# Mutating a nanobody against a Paenibacillus CAT RNA binding domain

The nanobody covered a surface of short strands and adjoining loops on a CAT RNA binding domain-containing protein from Paenibacillus. All structures and binding outcomes here came from computation, not from measurement.

Target sequence: MKRNGEMTGMDREIVQIISHNAVIVKGSSNVHFVAFGKGIGFKKKEGMMIQQSDIIQEYMMQPVTGSKSM

Starting nanobody: DVQLVESGGGLVQPGGSLRLSCAYSGSTSGIFVIDWYRQAPGKERELVAGILRGVGGGADSTNYADSVKGRFTISRDSAKNTVYLQMNSLKPEDTAVYYCNAILVLRGRLYRYWGQGTQVTVSS

A model of the two together, with the target as the first chain:
């Protein structure tokens, strides 16, 4: 769900550039999201911040489940 | 699984045009992005153009590398499960193998699929 109100720019950090319109991001937790949006990966680098308002669709990535093996 | 098949490549003179097709099939309902990449001999594969499927009946979004903007147009025909790359005003530096790439998300996982590629040769 998108944040309400002033669109305070709750940040997502780019973890990986997938394409011009798709990136993997993270917020304040260890949870990664696949984020889609017009041009959100264009001329961007890993570590750059984007705002949740730039994202059209965001899907929580599943952690590696059932495998805690070392 | 998703399968991608590119077609429409060939030999063309500078200033000419070609239309590439990327037909996708299989479990395609989760595809959000279809991209065209190209790889010239001795160079890294580079992103050329991409199309993001619109949501809620919204329009598709497109993006282009600076080197092709204004000359190339990406489009989608969802009824035919095909994405096109219209290439106009072709230059020798556009010579490359062109690859179609699909990005989809299923059950919280990201999948990426590649086609076999189609050769485009622009020769003066």
């Amino acid at each position: 769900m998108k944040r309400n109100g002033e669109m305070t720019g709750m940040d997502r950090e780019i973890v990986q550039i997938i394409s011009h319109n798709a990136v993997i991001v993270k917020g304040s937790s260890n949870v990664h999201f696949v984020a889609f949006g017009k041009g959100i990966g264009f001329k961007k680098k890993e570590g750059m911040m984007i705002q949740q308002s730039d994202i059209i669709q965001e899907y929580m990535m599943q952690p590696v489940t059932g495998s805690k093996s070392m | 699984d998703v399968q991608l098949v590119e077609s429409g490549g060939g030999l063309v003179q500078p200033g000419g045009s070609l239309r590439l097709s990327c037909a996708y099939s299989g479990s395609t309902s989760g595809i959000f992005v279809i991209d065209w990449y190209r790889q010239a001999p001795g160079k890294e594969r580079e992103l050329v153009a991409g199309i993001l499927r619109g949501v809620g009946g919204g329009a598709d979004s497109t993006n282009y590398a600076d080197s092709v903007k204004g000359r190339f147009t990406i489009s989608r025909d969802s009824a035919k499960n095909t994405v096109y790359l219209q290439m106009n005003s072709l230059k020798p530096e556009d010579t490359a193998v062109y690859y179609c790439n699909a990005i989809l998300v299923l059950r919280g996982r990201l999948y990426r699929y590649w086609g076999q590629g189609t050769q485009v040769t622009v020769s003066s």

Residues are numbered sequentially along each chain, without antibody-specific numbering. The target's strands presented the nonpolar I18, V34 and F36 along with S19, Q57 and Y59, and its loops contributed H20, N21, K38 and Q62. All three CDRs of the binder and part of its framework met this surface. Each candidate was made from the current lead, initially the starting nanobody, and compared with it.

## 1. F32D+D35N+L52W

According to the prediction, the F32D+D35N+L52W variant bound worse than the starting design. In the binder's CDR1, F32 had rested against target F36 and Y59, and D35 had grazed target S19. L52, in CDR2, had lain against target N21, F36 and G37. The candidate could not be placed reliably, so no single mutation could be blamed, and it was dropped.

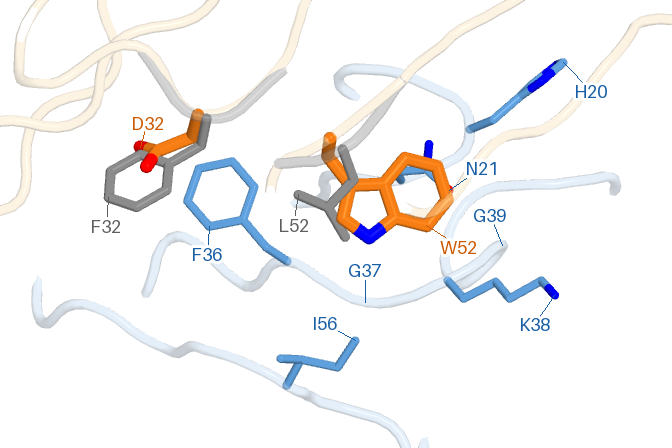
L52W and F32D overlaid on the earlier pose near target N21, F36 and K38, with old side chains gray, new ones orange and target residues blue. Only one of the repeated predictions is pictured each time, with dashes for its possible hydrogen bonds; some don't hold up in repeat predictions, and the text doesn't count them.

## 2. F32P+L52E+I103T

F32P+L52E+I103T was predicted to be detrimental to binding and was not kept. It replaced three nonpolar binder residues, including I103 in CDR3, which had touched target I18. No dependable pose emerged. Adding charge and polarity beside nonpolar target residues may have been costly, as may proline's constraint on CDR1, but these effects were not separated.

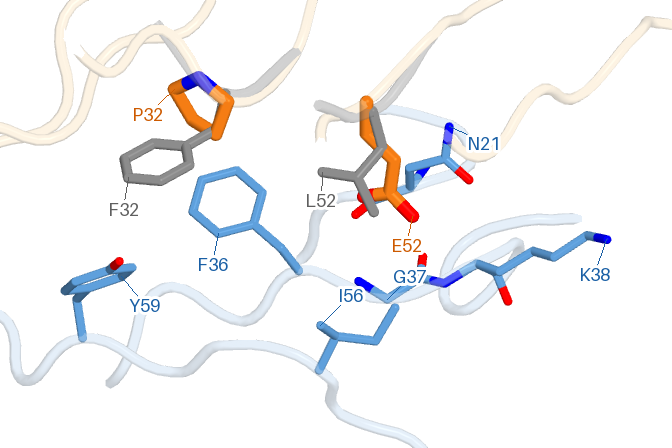
L52E and F32P overlaid on the earlier pose near target N21, F36 and Y59.

## 3. I103L

Engineered into the current lead, I103L preserved predicted binding. Leucine met target I18 as isoleucine had, and binder F32 gained contact with target Q57. The two isomers appeared interchangeable in this setting, and the lead was unchanged.

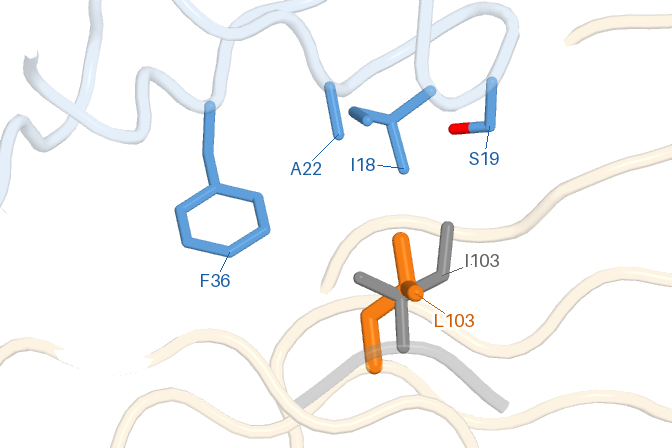
I103L beside target I18, A22 and F36.

## 4. G108M

The G108M variant was predicted to bind about as well as the current lead. This CDR3 position retained its backbone-to-backbone hydrogen bond with target Q62, while methionine added contact with target M60, M61 and Q62. The extra contact brought no evident benefit, so glycine stayed.

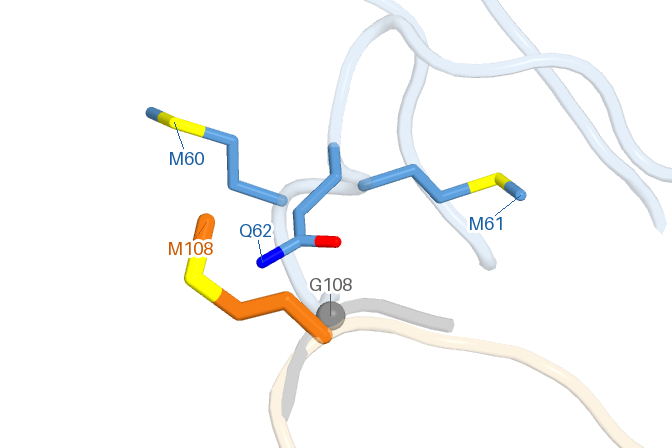
G108M beside target M60, M61 and Q62.

## 5. D35E

D35E was computed to be beneficial for binding. Aspartate had only brushed target S19, whereas glutamate hydrogen-bonded to S19 and N21, probably because its extra methylene brought the carboxylate within reach.

Binder L52, T62 and N63 also engaged target K38. Contacts from binder F32 to target Y59 and from L47 to target S19 disappeared, as did the salt bridge from binder D66 to target K43. This candidate became the current lead.

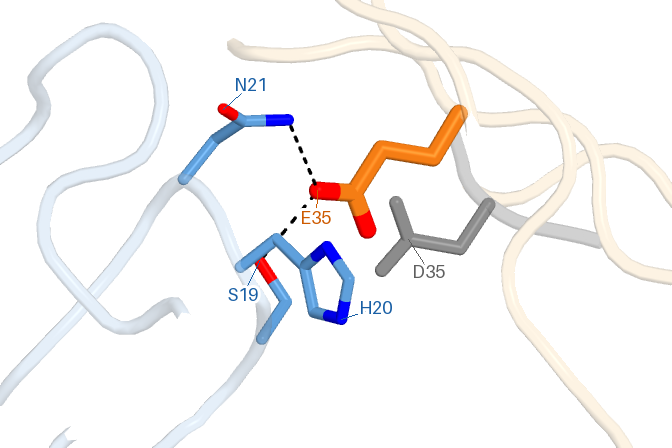
D35E beside target S19, H20 and N21.

## 6. V33I

Introducing V33I into CDR1 loosened predicted binding. Isoleucine kept valine's contact with target F36 and also reached N21, but binder L52 parted from target K38 and I103 from target A22. The larger side chain may have displaced its neighbours, and valine was retained.

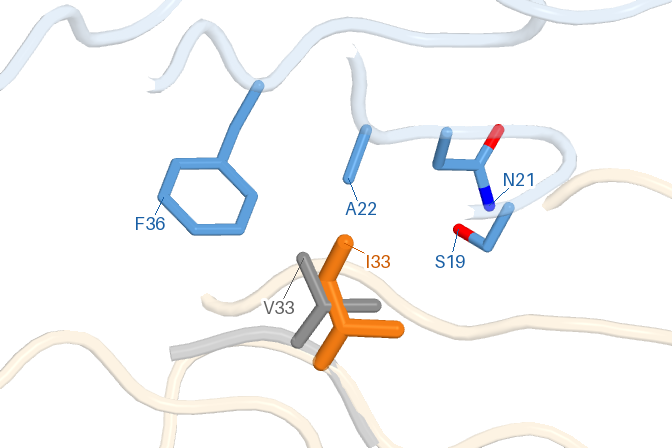
V33I beside target N21, A22 and F36.

## 7. I103R

In the prediction, the I103R variant bound far worse than the current lead and was discarded. Binder I103 had by then settled against target A22 and F36, and arginine left the complex without a reliable pose. A long, charged side chain was probably ill suited to this nonpolar patch.

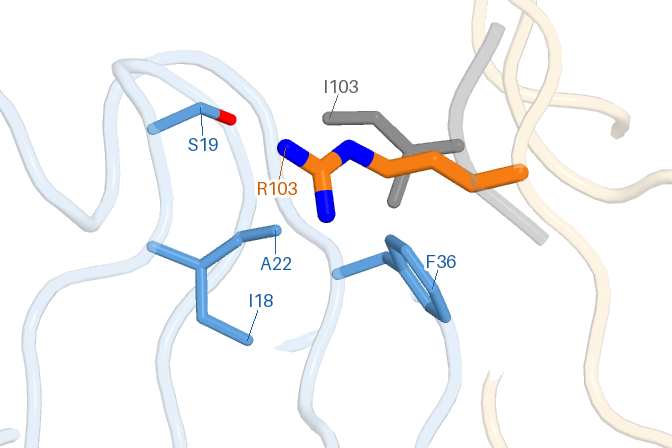
I103R beside target I18, A22 and F36.

## 8. G50Y+I103V+R112Y

G50Y+I103V+R112Y was predicted to be strongly detrimental, and the lead stood. Binder G50, in CDR2, had lightly touched target N21, and I103 had met target A22 and F36. R112, in CDR3, had lain against target I18 and hydrogen-bonded to its backbone. The candidate's placement was uncertain. Crowding by either tyrosine was plausible, as was lost contact from the shorter valine.

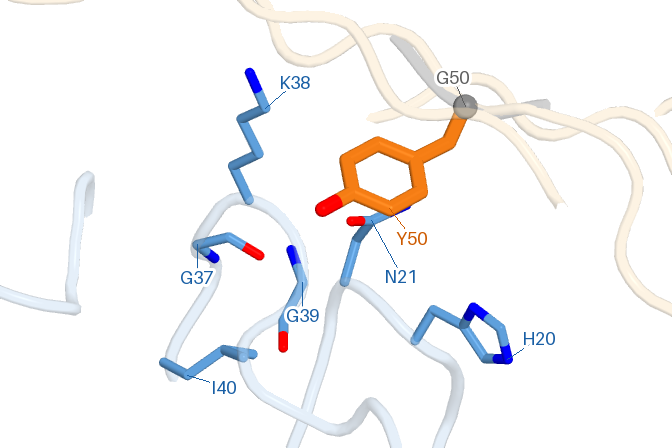
G50Y overlaid on the earlier pose near target H20, N21 and K38.

## 9. F32N

Placed in the current lead, F32N tightened predicted binding. Binder F32 no longer had a consistent partner on the target, whereas asparagine sat against target F36 and Y59 and hydrogen-bonded to Y59. A compact amide apparently suited the edge of this aromatic patch better than another ring. The mutation was carried forward.

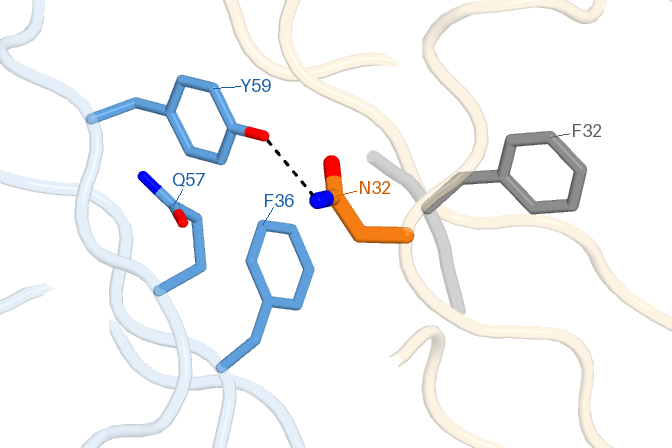
F32N beside target F36, Q57 and Y59.

## 10. V33S

The V33S variant was modelled as binding worse than the current lead and was set aside. Serine still touched target F36, and binder R53 gained a backbone hydrogen bond to target Q57. However, binder N32 lost its packing against target Y59, and both the E35 hydrogen bond and the L52 contact with target N21 were lost. These neighbouring losses may have explained the decline.

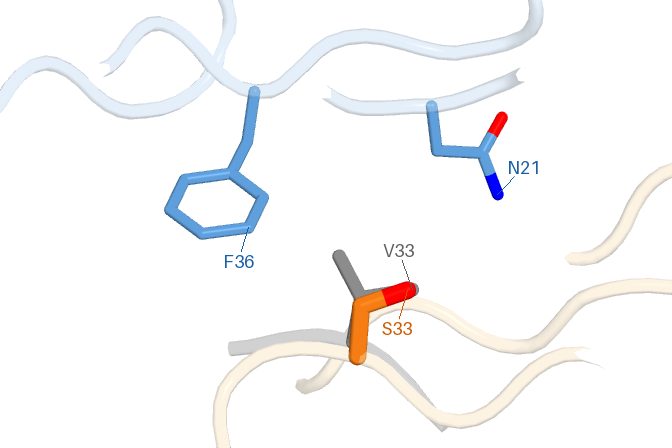
V33S beside target N21 and F36.

## 11. V33S+I103L+R112Q

V33S+I103L+R112Q was predicted to benefit binding and became the current lead. Binder S33 stayed against target F36, and L103 contacted target I18 and F36 where isoleucine had met A22 and F36. Q112 gave up arginine's hydrogen bond to the target I18 backbone and only skimmed that residue.

Binder E35 gained packing against target N21 and a hydrogen bond to its backbone, and framework Y37 bonded to the backbone of target H20. Binder N32 lost packing with target Y59, and L52 left target N21 and G37. Because V33S alone had been unfavorable, I103L had been neutral in an earlier lead and R112Q was never tested alone, the gain could be assigned only to the combination.

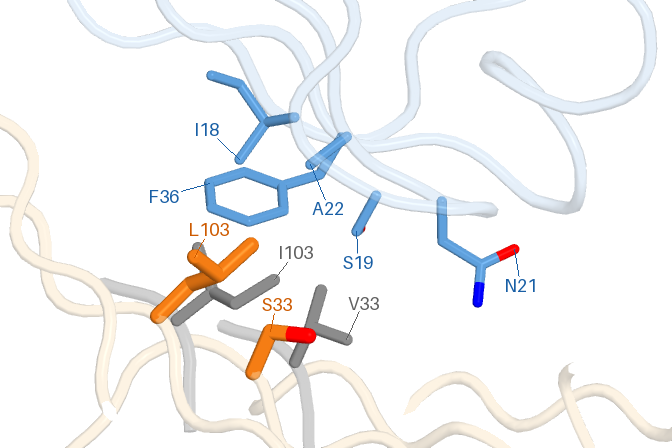
I103L and V33S beside target I18, N21 and F36.

## 12. E35D

Reverting the current lead with E35D weakened predicted binding. Glutamate's hydrogen bonds to target S19 and N21 gave way to marginal contact, and binder Y37 lost its bond to the target H20 backbone. Since the charge was unchanged, reach again seemed to be what mattered. Glutamate was kept.

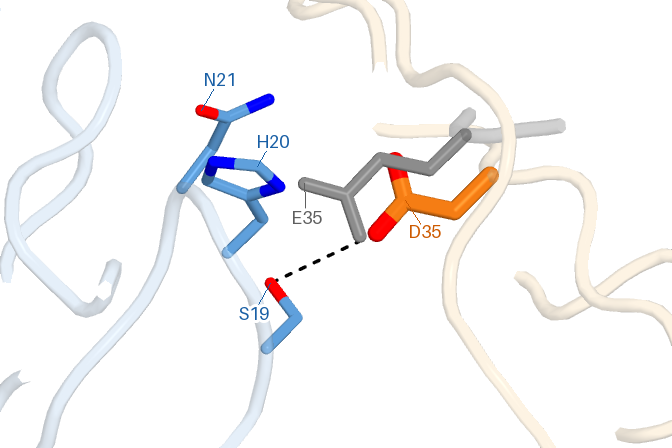
E35D beside target S19, H20 and N21.

## 13. L52A+G54L+G108D

According to the prediction, the L52A+G54L+G108D variant bound far worse than the current lead. Binder L52 had nestled against target F36, I56 and Q57, G54 in CDR2 had grazed Q57, and G108 had bonded to the Q62 backbone. No trustworthy pose was obtained, and the candidate was dropped. Trimming the leucine or stiffening either glycine site could have been responsible.

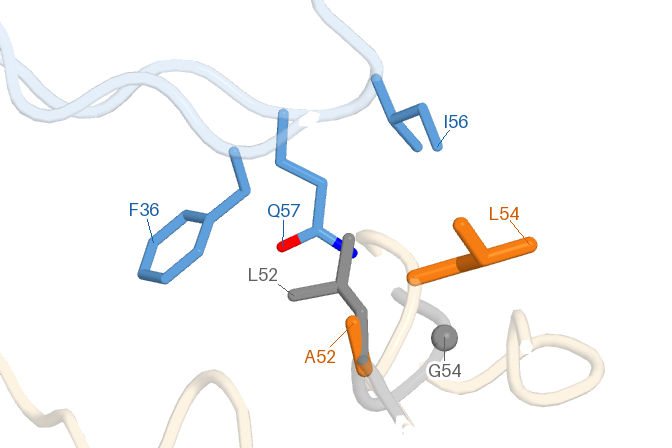
L52A and G54L overlaid on the earlier pose near target F36, I56 and Q57.

## 14. Q112Y

Q112Y was computed to be highly detrimental to binding and was rejected. Binder Q112 had made only slight contact with target I18, yet tyrosine left the complex with no credible pose. The loss of so small a contact did not explain the result, which suggested that the ring itself was poorly accommodated.

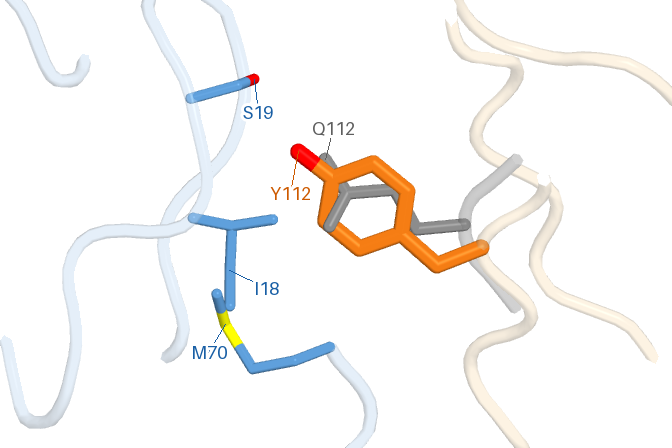
Q112Y with target I18, S19 and M70.

## 15. L52F

Built into the current lead, L52F greatly loosened predicted binding. Phenylalanine kept leucine's contacts with target F36 and I56 and added N21, G37 and K38. It lost target Q57, however, and so did the backbone hydrogen bond from binder R53. The bulkier ring may have shifted CDR2 away from that strand, and leucine remained.

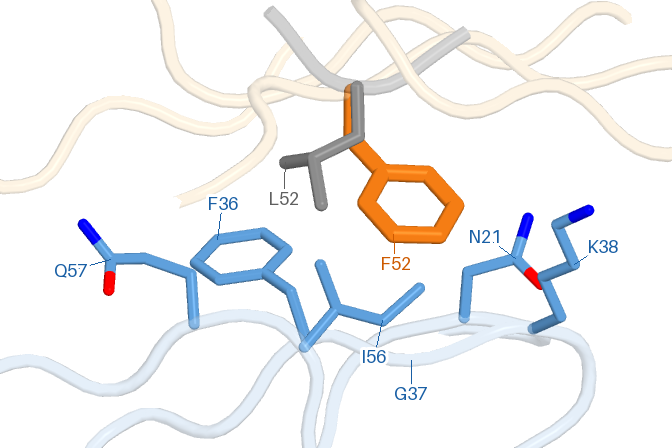
L52F among target N21, F36, K38, I56 and Q57.

## 16. Q112W

The Q112W variant was predicted to bind far worse than the current lead and was not adopted. Tryptophan made fuller contact with target I18 than glutamine had, binder N32 gained contacts with target Q57 and Y59, and L52 reached target G37. Against this, binder E35 lost packing with target N21, Y37 lost its bond to the target H20 backbone, and L52 left target Q57. As with tyrosine, a large ring here seemed to disturb the wider interface.

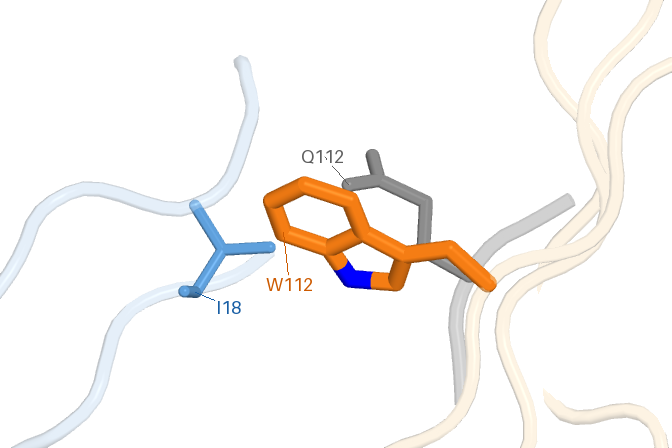
Q112W beside target I18.

## 17. R107H

R107H was predicted to be neutral for binding. Arginine and histidine at this CDR3 position both made only glancing contact with target Q62, consistent with a peripheral site. The lead kept its arginine.

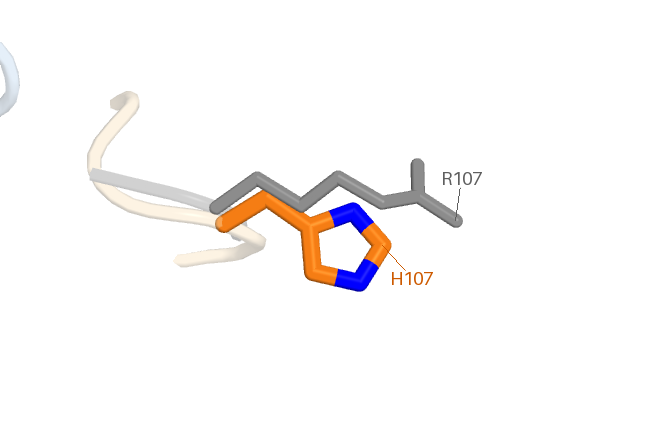
R107H, with no target residue close enough to be drawn.

## 18. E35T

Engineered into the current lead, E35T sharply reduced predicted binding and was discarded. Threonine touched target S19 but made none of glutamate's hydrogen bonds to S19 or N21. Binder Y37 also lost its bond to the target H20 backbone, and T62 and N63 released target K38. Like aspartate, threonine was probably too short, and it also lacked the carboxylate.

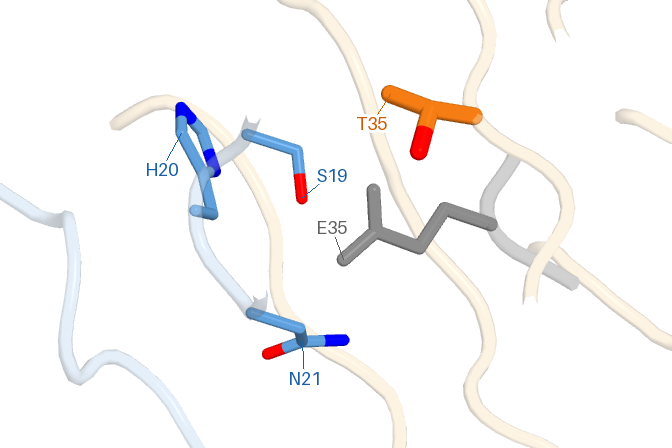
E35T beside target S19, H20 and N21.

## The final design and what the target favored

The best design overall was candidate 11, which carried F32N+V33S+D35E+I103L+R112Q relative to the start. It was predicted to bind far better than the starting nanobody, although confidence in its modelled interface was moderate.

Final nanobody: DVQLVESGGGLVQPGGSLRLSCAYSGSTSGINSIEWYRQAPGKERELVAGILRGVGGGADSTNYADSVKGRFTISRDSAKNTVYLQMNSLKPEDTAVYYCNALLVLRGRLYQYWGQGTQVTVSS

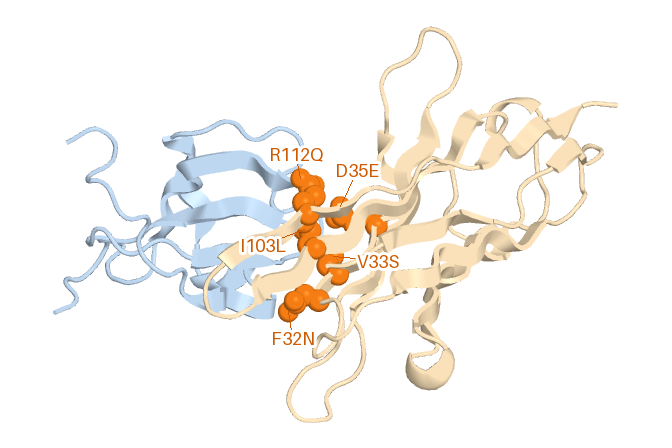
The whole final complex, with the target pale blue, the binder pale orange and the side chains that differ from the start as orange spheres.

The predictions favored aliphatic side chains over the target's nonpolar strands. Binder L52, L103, V105 and L110 together covered target I18, V34, F36, I56 and Y59, although V105 and L110 were never varied. Backbone hydrogen bonds from binder R53, T62 and G108 held target Q57, K38 and Q62.

At the polar sites, the predictions favored glutamate at binder position 35, long enough to bond with target S19 and N21 and supported by Y37 at the target H20 backbone. They also favored asparagine at position 32, beside target Y59. Serine at 33 was favorable only in combination with L103 and Q112, while the single mutations at 107 and 108 made little difference.

The predictions argued against shorter side chains at binder position 35, isoleucine at 33, arginine at 103 and aromatic rings at 52 or 112. Added bulk was best avoided where it cost neighbouring residues their hold on the target, even when the new side chain itself made more contact.